How can a small protein grip a surface that mixes oily leucines, charged side chains and exposed loop backbone? Nonpolar groups gain from burial, while polar groups need partners to replace the water they lose. This is the problem posed by our target, a VapC toxin family PIN domain ribonuclease from Alphaproteobacteria. All structures and binding outcomes here are predictions from modeled interfaces, not measurements.

Target: MVDTFVLDASALLCLLKGEAGAERVLTVLPHAWISAVHLSETYAHLADLGGTEERIAQAIEGLHLRTVPFDALQARAAGMLQPKGKTFGLSLSDCAALALARQREATAMTTHRAWTDLAEPLGVVVELVG

Starting design, a 63-residue helical minibinder: MSKEVRKEKEELRKQLIELKGKASSNLRRIIEKFIERLDEIDDEDIEIYKRQIYVLYLIVNLQ

The predicted pose of the binder on its target:
């Protein structure tokens, strides 16, 4: 049985920056999804570090990562998580990744330790990297 | 291991060695593991391995 994963931006950045956790993310990449919101945050972070649009796009597009659009249905799922997520300090973008993970019965992969406290309350399996 | 797979592994080894020379310390360690494991992978896993090596190439070039 092959597990499915949802990466948040922090996990994807471990891979793209070659930091601790990069190997684990590389391993799960063929079975991974990402919310378009977190993909956008990934682009923003790399641009802030001085990367050119061309180089960043080449790297990210070359991953062929399965991106889920942030359409009305995704917005609804993320928004309806927010009341409970707020008690744990989660942003709306965090809820987009977690809602997607719940919808796909996937493991949410992140560097954020606070997400591990959410496994029971939200019914989302969380794996830390980094 | 088929003759075709053996030749692919030889080519991948050359690519990994070249890539290791360009890589940062953490990526270098990952690439070294890929070189070490190359002869041990099953024939059916070669395409997965090639994709992972291509991702490593993209990341090295991003840096």
């Amino acid at each position: 049985m092959v597990d499915t994963f949802v990466l948040d931006a922090s996990a994807l950045l471990c891979l793209l920056k070659g930091e601790a956790g990069a190997e684990r993310v590389l391993t799960v990449l063929p079975h991974a999804w990402i919310s378009a919101v977190h993909l956008s945050e990934t682009y923003a972070h790399l641009a802030d570090l001085g990367g050119t649009e061309e180089r960043i796009a080449q790297a990210i597009e070359g991953l062929h990562l399965r991106t889920v659009p942030f359409d009305a249905l995704q917005a609804r799922a993320a928004g309806m998580l927010q009341p409970k997520g707020k008690t744990f300090g989660l942003s709306l973008s965090d809820c987009a990744a977690l809602a997607l993970a719940r919808q796909r019965e996937a493991t949410a992969m992140t560097t954020h330790r606070a997400w591990t406290d959410l496994a029971e309350p939200l019914g989302v399996v969380v794996e830390l990297v980094g | 291991m088929s003759k075709e797979v053996r030749k692919e592994k030889e080519e991948l080894r050359k690519q990994l060695i070249e890539l290791k020379g360009k890589a940062s310390s953490n990526l270098r360690r990952i690439i070294e593991k890929f070189i070490e494991r190359l002869d041990e992978i099953d024939d059916e896993d070669i395409e997965i391995y090639k994709r992972q090596i291509y991702v490593l190439y993209l990341i090295v070039n991003l840096q």

Mutations are always in the binder, and the target's residues are marked as such. Each mutant is made from, and compared with, the best design so far.

## Mutant 1

In helix 3, L62 packs against target L16, R55, I56 and A59, while N61 grazes target R55. What does N61Q+L62P do?

Result: It comes out far behind in the prediction, with no reliable docking arrangement. Proline is the likelier cause, since it disrupts helical hydrogen bonding and replaces a well-packed leucine.

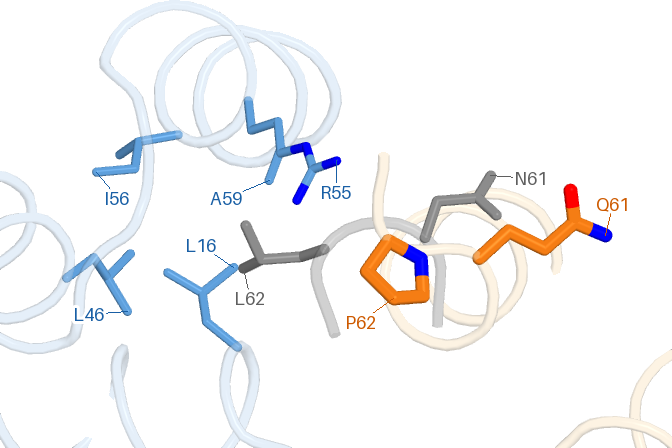
L62P and N61Q with target L16, L46, R55, I56 and A59; in the close-ups, old side chains are gray, new ones orange and target residues blue. Here and below, any dashes link polar atoms that lie close in one sampled model; the discussion ignores those that don't recur across predictions.

## Mutant 2

V55, in helix 3, nestles among target L15, L26, L29 and L63. The terminal Q63 hydrogen-bonds to the backbone of target K17. How does V55W+Q63Y fare?

Result: It is a much poorer predicted binder, and the model cannot place it confidently. Tryptophan is probably too large for the space that valine fills, though Y63 may contribute.

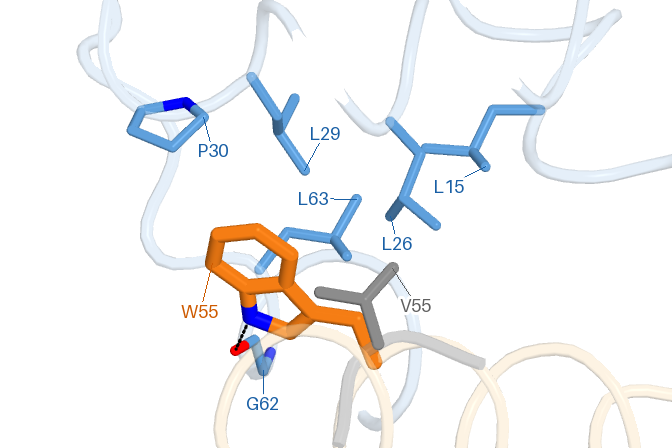
V55W with target L15, L26, L29, P30, G62 and L63.

## Mutant 3

In helix 2, L27 rests on target G18 and R37 forms a salt bridge with target E23. What follows from L27R+R37L?

Result: The prediction puts it behind. R27 hydrogen-bonds to the backbone of target L16 and K17, but L37 finds no steady partner, and binder N26 loses its bonds to the target G18 and E19 backbone. The new bonds apparently do not repay the losses.

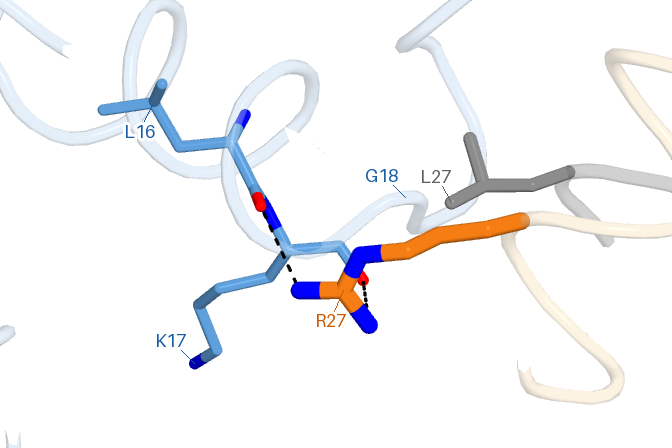
L27R with target L16, K17 and G18.

## Mutant 4

Q52, in helix 3, lies against target L26, one of the leucines around V55. Where does Q52T+V55I land?

Result: It is a poorer predicted binder. Both new residues touch target L26, but I55 loses target L15, and binder R37 loses its salt bridge. Even one added methylene at position 55 may disturb the fit, although the shorter T52 could also be responsible.

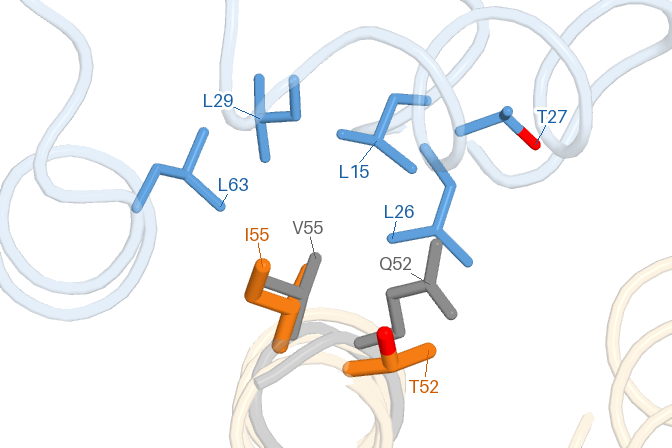
V55I and Q52T with target L15, L26, T27, L29 and L63.

## Mutant 5

K33, in helix 2, pairs with target E23, and L58, in helix 3, covers target G62. What is the effect of K33R+L58K?

Result: This mutant falls far behind in the prediction. Both contacts survive, but binder V55 loses target L15 and binder N26 loses its bond to target E19. The contacts only partly explain so large a drop; lysine may be costly to shield from water at position 58.

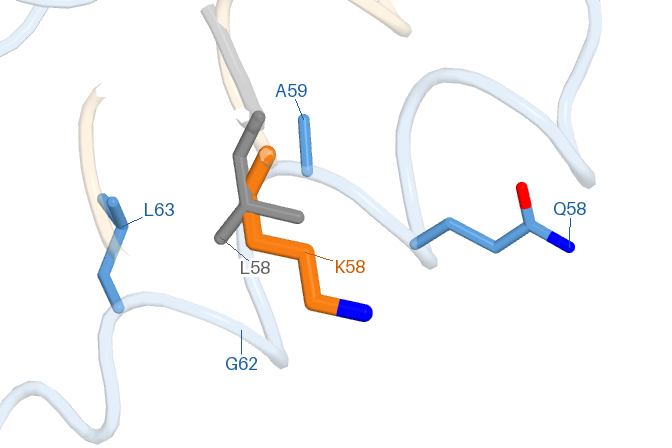
L58K with target Q58, A59, G62 and L63.

## Mutant 6

Y54, in helix 3, only brushes target G62, whereas L62 meets target L16, R55, I56 and A59. How does Y54F+L62I compare?

Result: It is a far poorer predicted binder. F54 still brushes target G62, but I62 keeps only target L16 and A59. Isoleucine branches closer to the backbone than leucine does, which probably leaves this patch less well filled.

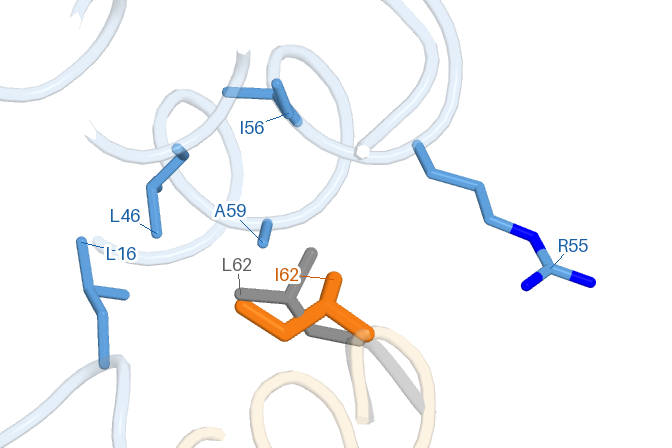
L62I with target L16, L46, R55, I56 and A59.

## Mutant 7

K33 offers a positive charge to target E23, and neutral Q52 sits on target L26. What happens with K33L+Q52E?

Result: The prediction places it far behind. L33 hardly reaches target E23, while E52 stays against target L26. Losing a salt bridge and setting a carboxylate beside a leucine are both plausible costs, and this mutant cannot separate them.

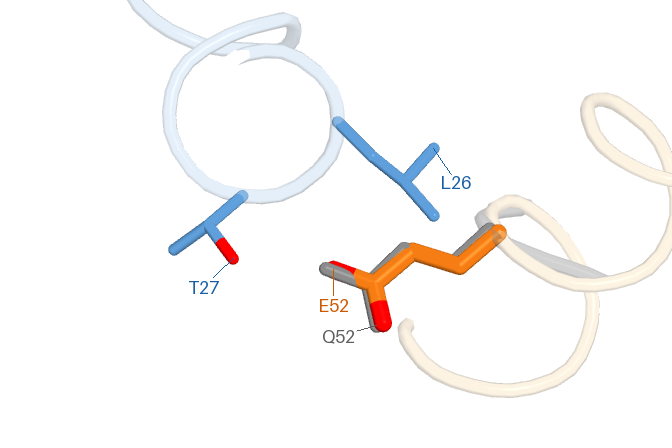
Q52E with target L26 and T27.

## Mutant 8

Q52 and V55 share target L26, and V55 also touches target L15, L29 and L63. What does Q52F+V55M give?

Result: A much poorer predicted binder, with no trustworthy pose. Both replacements are hydrophobic but larger, so crowding is a reasonable inference. Tryptophan, isoleucine and methionine at position 55 all point that way, though each comes with a second mutation.

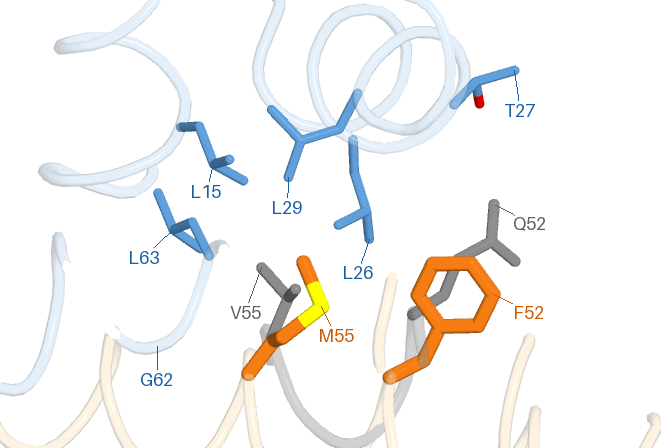
V55M and Q52F with target L15, L26, T27, L29, G62 and L63.

## Mutant 9

Along helix 2, L27 contacts target G18, and I30 contacts target A22 and E23. How does L27T+I30W perform?

Result: It comes out behind in the prediction. W30 adds target L15, G18 and L26, but T27 only skims the target loop. Binder N26 loses its backbone partners, and binder V55 loses target L29. The large ring may gain its contacts by displacing others.

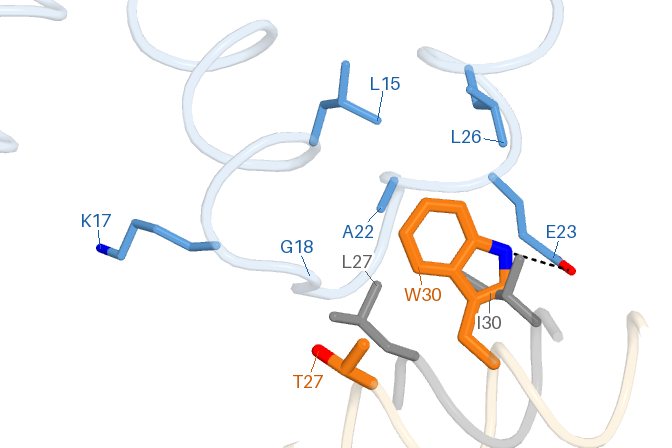
I30W and L27T with target L15, K17, G18, A22, E23 and L26.

## Mutant 10

S24, in the loop before helix 2, has no steady target contact. L62 lies on target L16, R55, I56 and A59. What comes of S24N+L62F?

Result: It is a better predicted binder and becomes the best design so far. F62 trades target L16 for L46, and its backbone hydrogen-bonds to target R55. Binder Q63 gains a bond to the target L16 backbone, while binder R37's salt bridge drops out. Since N24 only grazes target K17 and G18, the likelier explanation is that the ring fills its patch more fully.

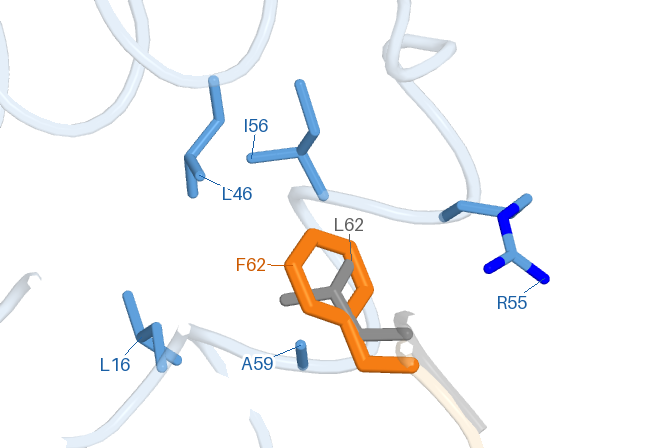
L62F with target L16, L46, R55, I56 and A59.

## Mutant 11

N26, in helix 2, hydrogen-bonds to the backbone of target G18 and E19. I48, in helix 3, makes no lasting target contact. How does N26I+I48E turn out?

Result: It comes out ahead in the prediction, and both mutations are carried forward. I26 packs against target E19, while binder N24 takes over the bond to target G18. E48 brushes target P30, and binder R51 now leans on that proline. The target loop seems to gain nonpolar cover while keeping a polar partner, though either mutation could supply the benefit.

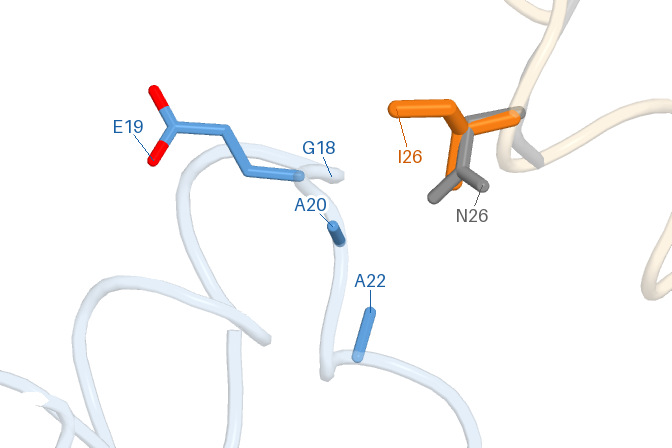
N26I with target G18, E19, A20 and A22.

## Mutant 12

R37 has an on-and-off salt bridge with target E23, and Y54 lightly touches target G62. What does R37M+Y54L do?

Result: It is about level in the prediction, so the best design so far stays. Neither new residue holds a steady contact, and binder R51 leaves target P30. R37 and Y54 appear to contribute little here, which suggests that the earlier setbacks involving them owe more to L27R and L62I.

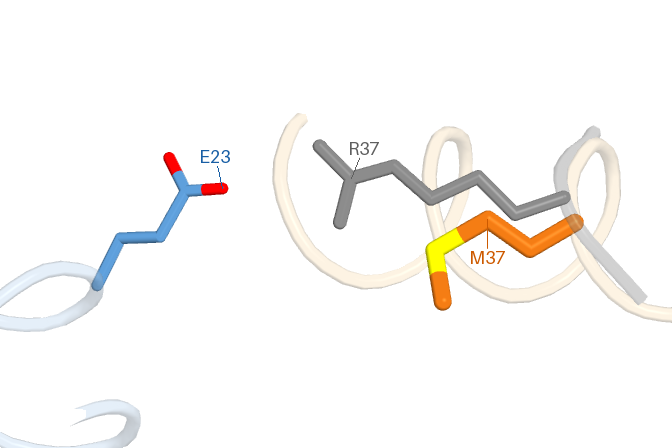
R37M with target E23.

## Mutant 13

E48 sits at the edge of target P30, and L56, in helix 3, packs against target L26. How does E48L+L56Y fare?

Result: It is a far poorer predicted binder, without a dependable pose. Tyrosine's rigid ring and hydroxyl may not fit where leucine meets leucine, though E48L is not ruled out.

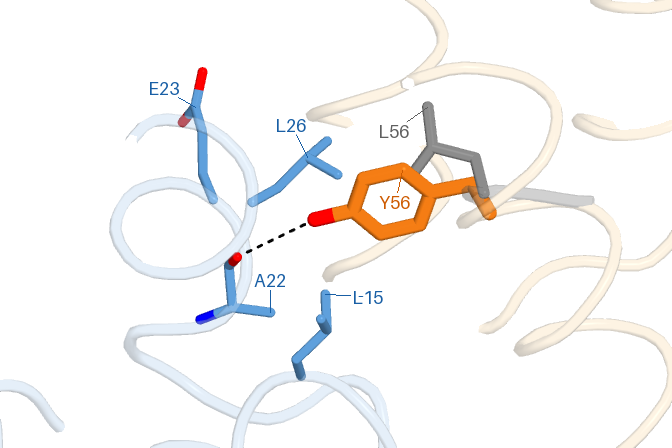
L56Y with target L15, A22, E23 and L26.

## Mutant 14

I26 rests against target E19, and Q63 bonds to the backbone of target L16. Where does I26M+Q63G land?

Result: It falls behind in the prediction. M26 adds target A20, but G63 has no stable contact, and binder I30 loses target A22. A lost hydrogen bond and a more flexible chain end may outweigh methionine's extra reach.

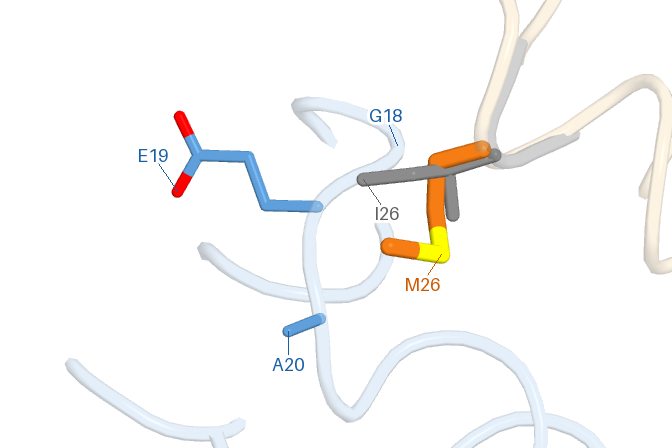
I26M with target G18, E19 and A20.

## Mutant 15

In helix 3, L56 meets target L26, and I59 meets target L15 and L16. What follows from L56E+I59R?

Result: The mutant comes out far behind in the prediction, and its placement is uncertain. Both mutations put charges where hydrocarbon meets hydrocarbon, probably at a heavy cost in lost hydration.

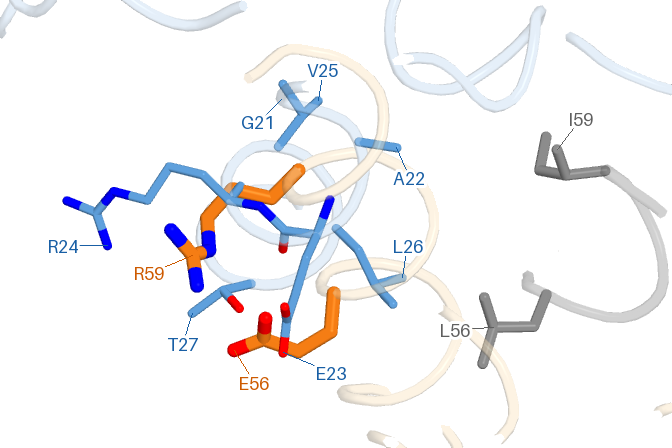
I59R and L56E, laid onto the earlier design's pose, with target G21, A22, E23, R24, V25, L26 and T27.

## Mutant 16

E48 grazes target P30, and L56 lies against target L26. What is the effect of E48Q+L56K?

Result: It is a much poorer predicted binder, again lacking a credible pose. Tyrosine, glutamate and lysine at position 56 all accompany this outcome, suggesting a need for an uncharged aliphatic side chain, although none is tested alone.

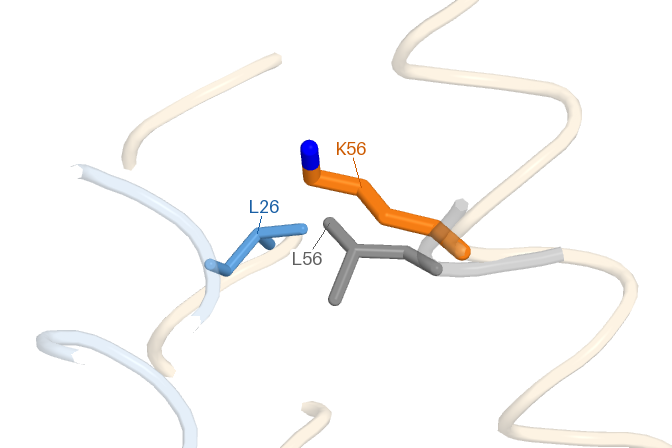
L56K with target L26.

## Mutant 17

In helix 3, R51 leans on target P30 and L58 covers target G62. How does R51Y+L58V compare?

Result: It comes out ahead in the prediction, and both mutations are kept. Y51 packs against target L29 and P30 and hydrogen-bonds to the target L63 backbone. V58 contacts target A59 and L63. Binder E48 gains a hydrogen bond to target H31, and binder Q52 gains one to the target L26 backbone, while F62 loses target I56. Tyrosine plausibly suits this mixed edge by offering both a ring and a hydroxyl, and the smaller valine may let the helix settle closer.

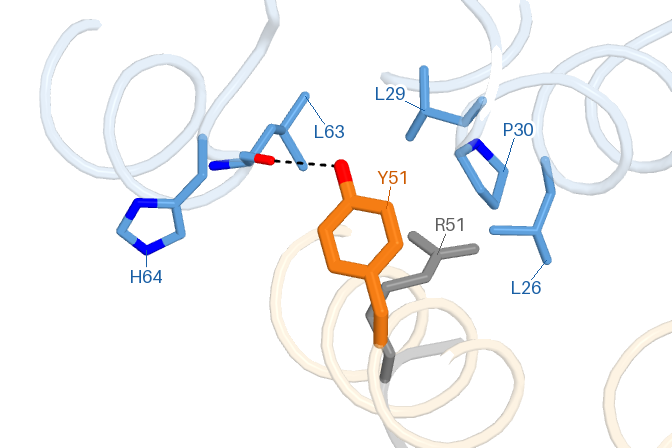
R51Y with target L26, L29, P30, L63 and H64.

## What this target wants

The best design overall is mutant 17, which carries S24N+N26I+I48E+R51Y+L58V+L62F and is a far better predicted binder than the start.

Final design: MSKEVRKEKEELRKQLIELKGKANSILRRIIEKFIERLDEIDDEDIEEYKYQIYVLYVIVNFQ

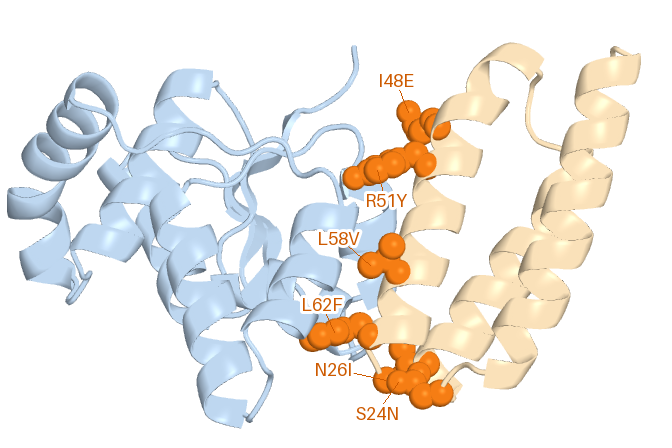
The whole final complex, with the target in pale blue, the binder in pale orange and side chains that differ from the start as orange spheres.

Because mutations come in pairs, individual roles remain inferences. The predictions favor a closely fitted nonpolar face on helix 3. Compact V55 sits among target L26, L29 and L63, with L56 on target L26, I59 on target L15 and L16, and V58 on target A59 and L63. Position 62 has room for phenylalanine, which in the final model reaches target L16, L46, R55 and A59.

Around that core, the predictions favor side chains that can hydrogen-bond: N24 to target G18, Y51 to target L63, Q52 to target L26 and T27, and Q63 to target L16, all through the target's backbone, plus E48 to target H31. On helix 2, nonpolar I26, L27, I30 and F34 cover the target from G18 to L26, and K33 supplies a positive charge for target E23. Positions 37 and 54 look more tolerant.

The predictions disfavor extra bulk at 55, a ring at 56, charges at 56, 58 or 59, and proline or isoleucine at 62. They also caution against enlarging a side chain, as at 30, when its new contacts come at the expense of those around it.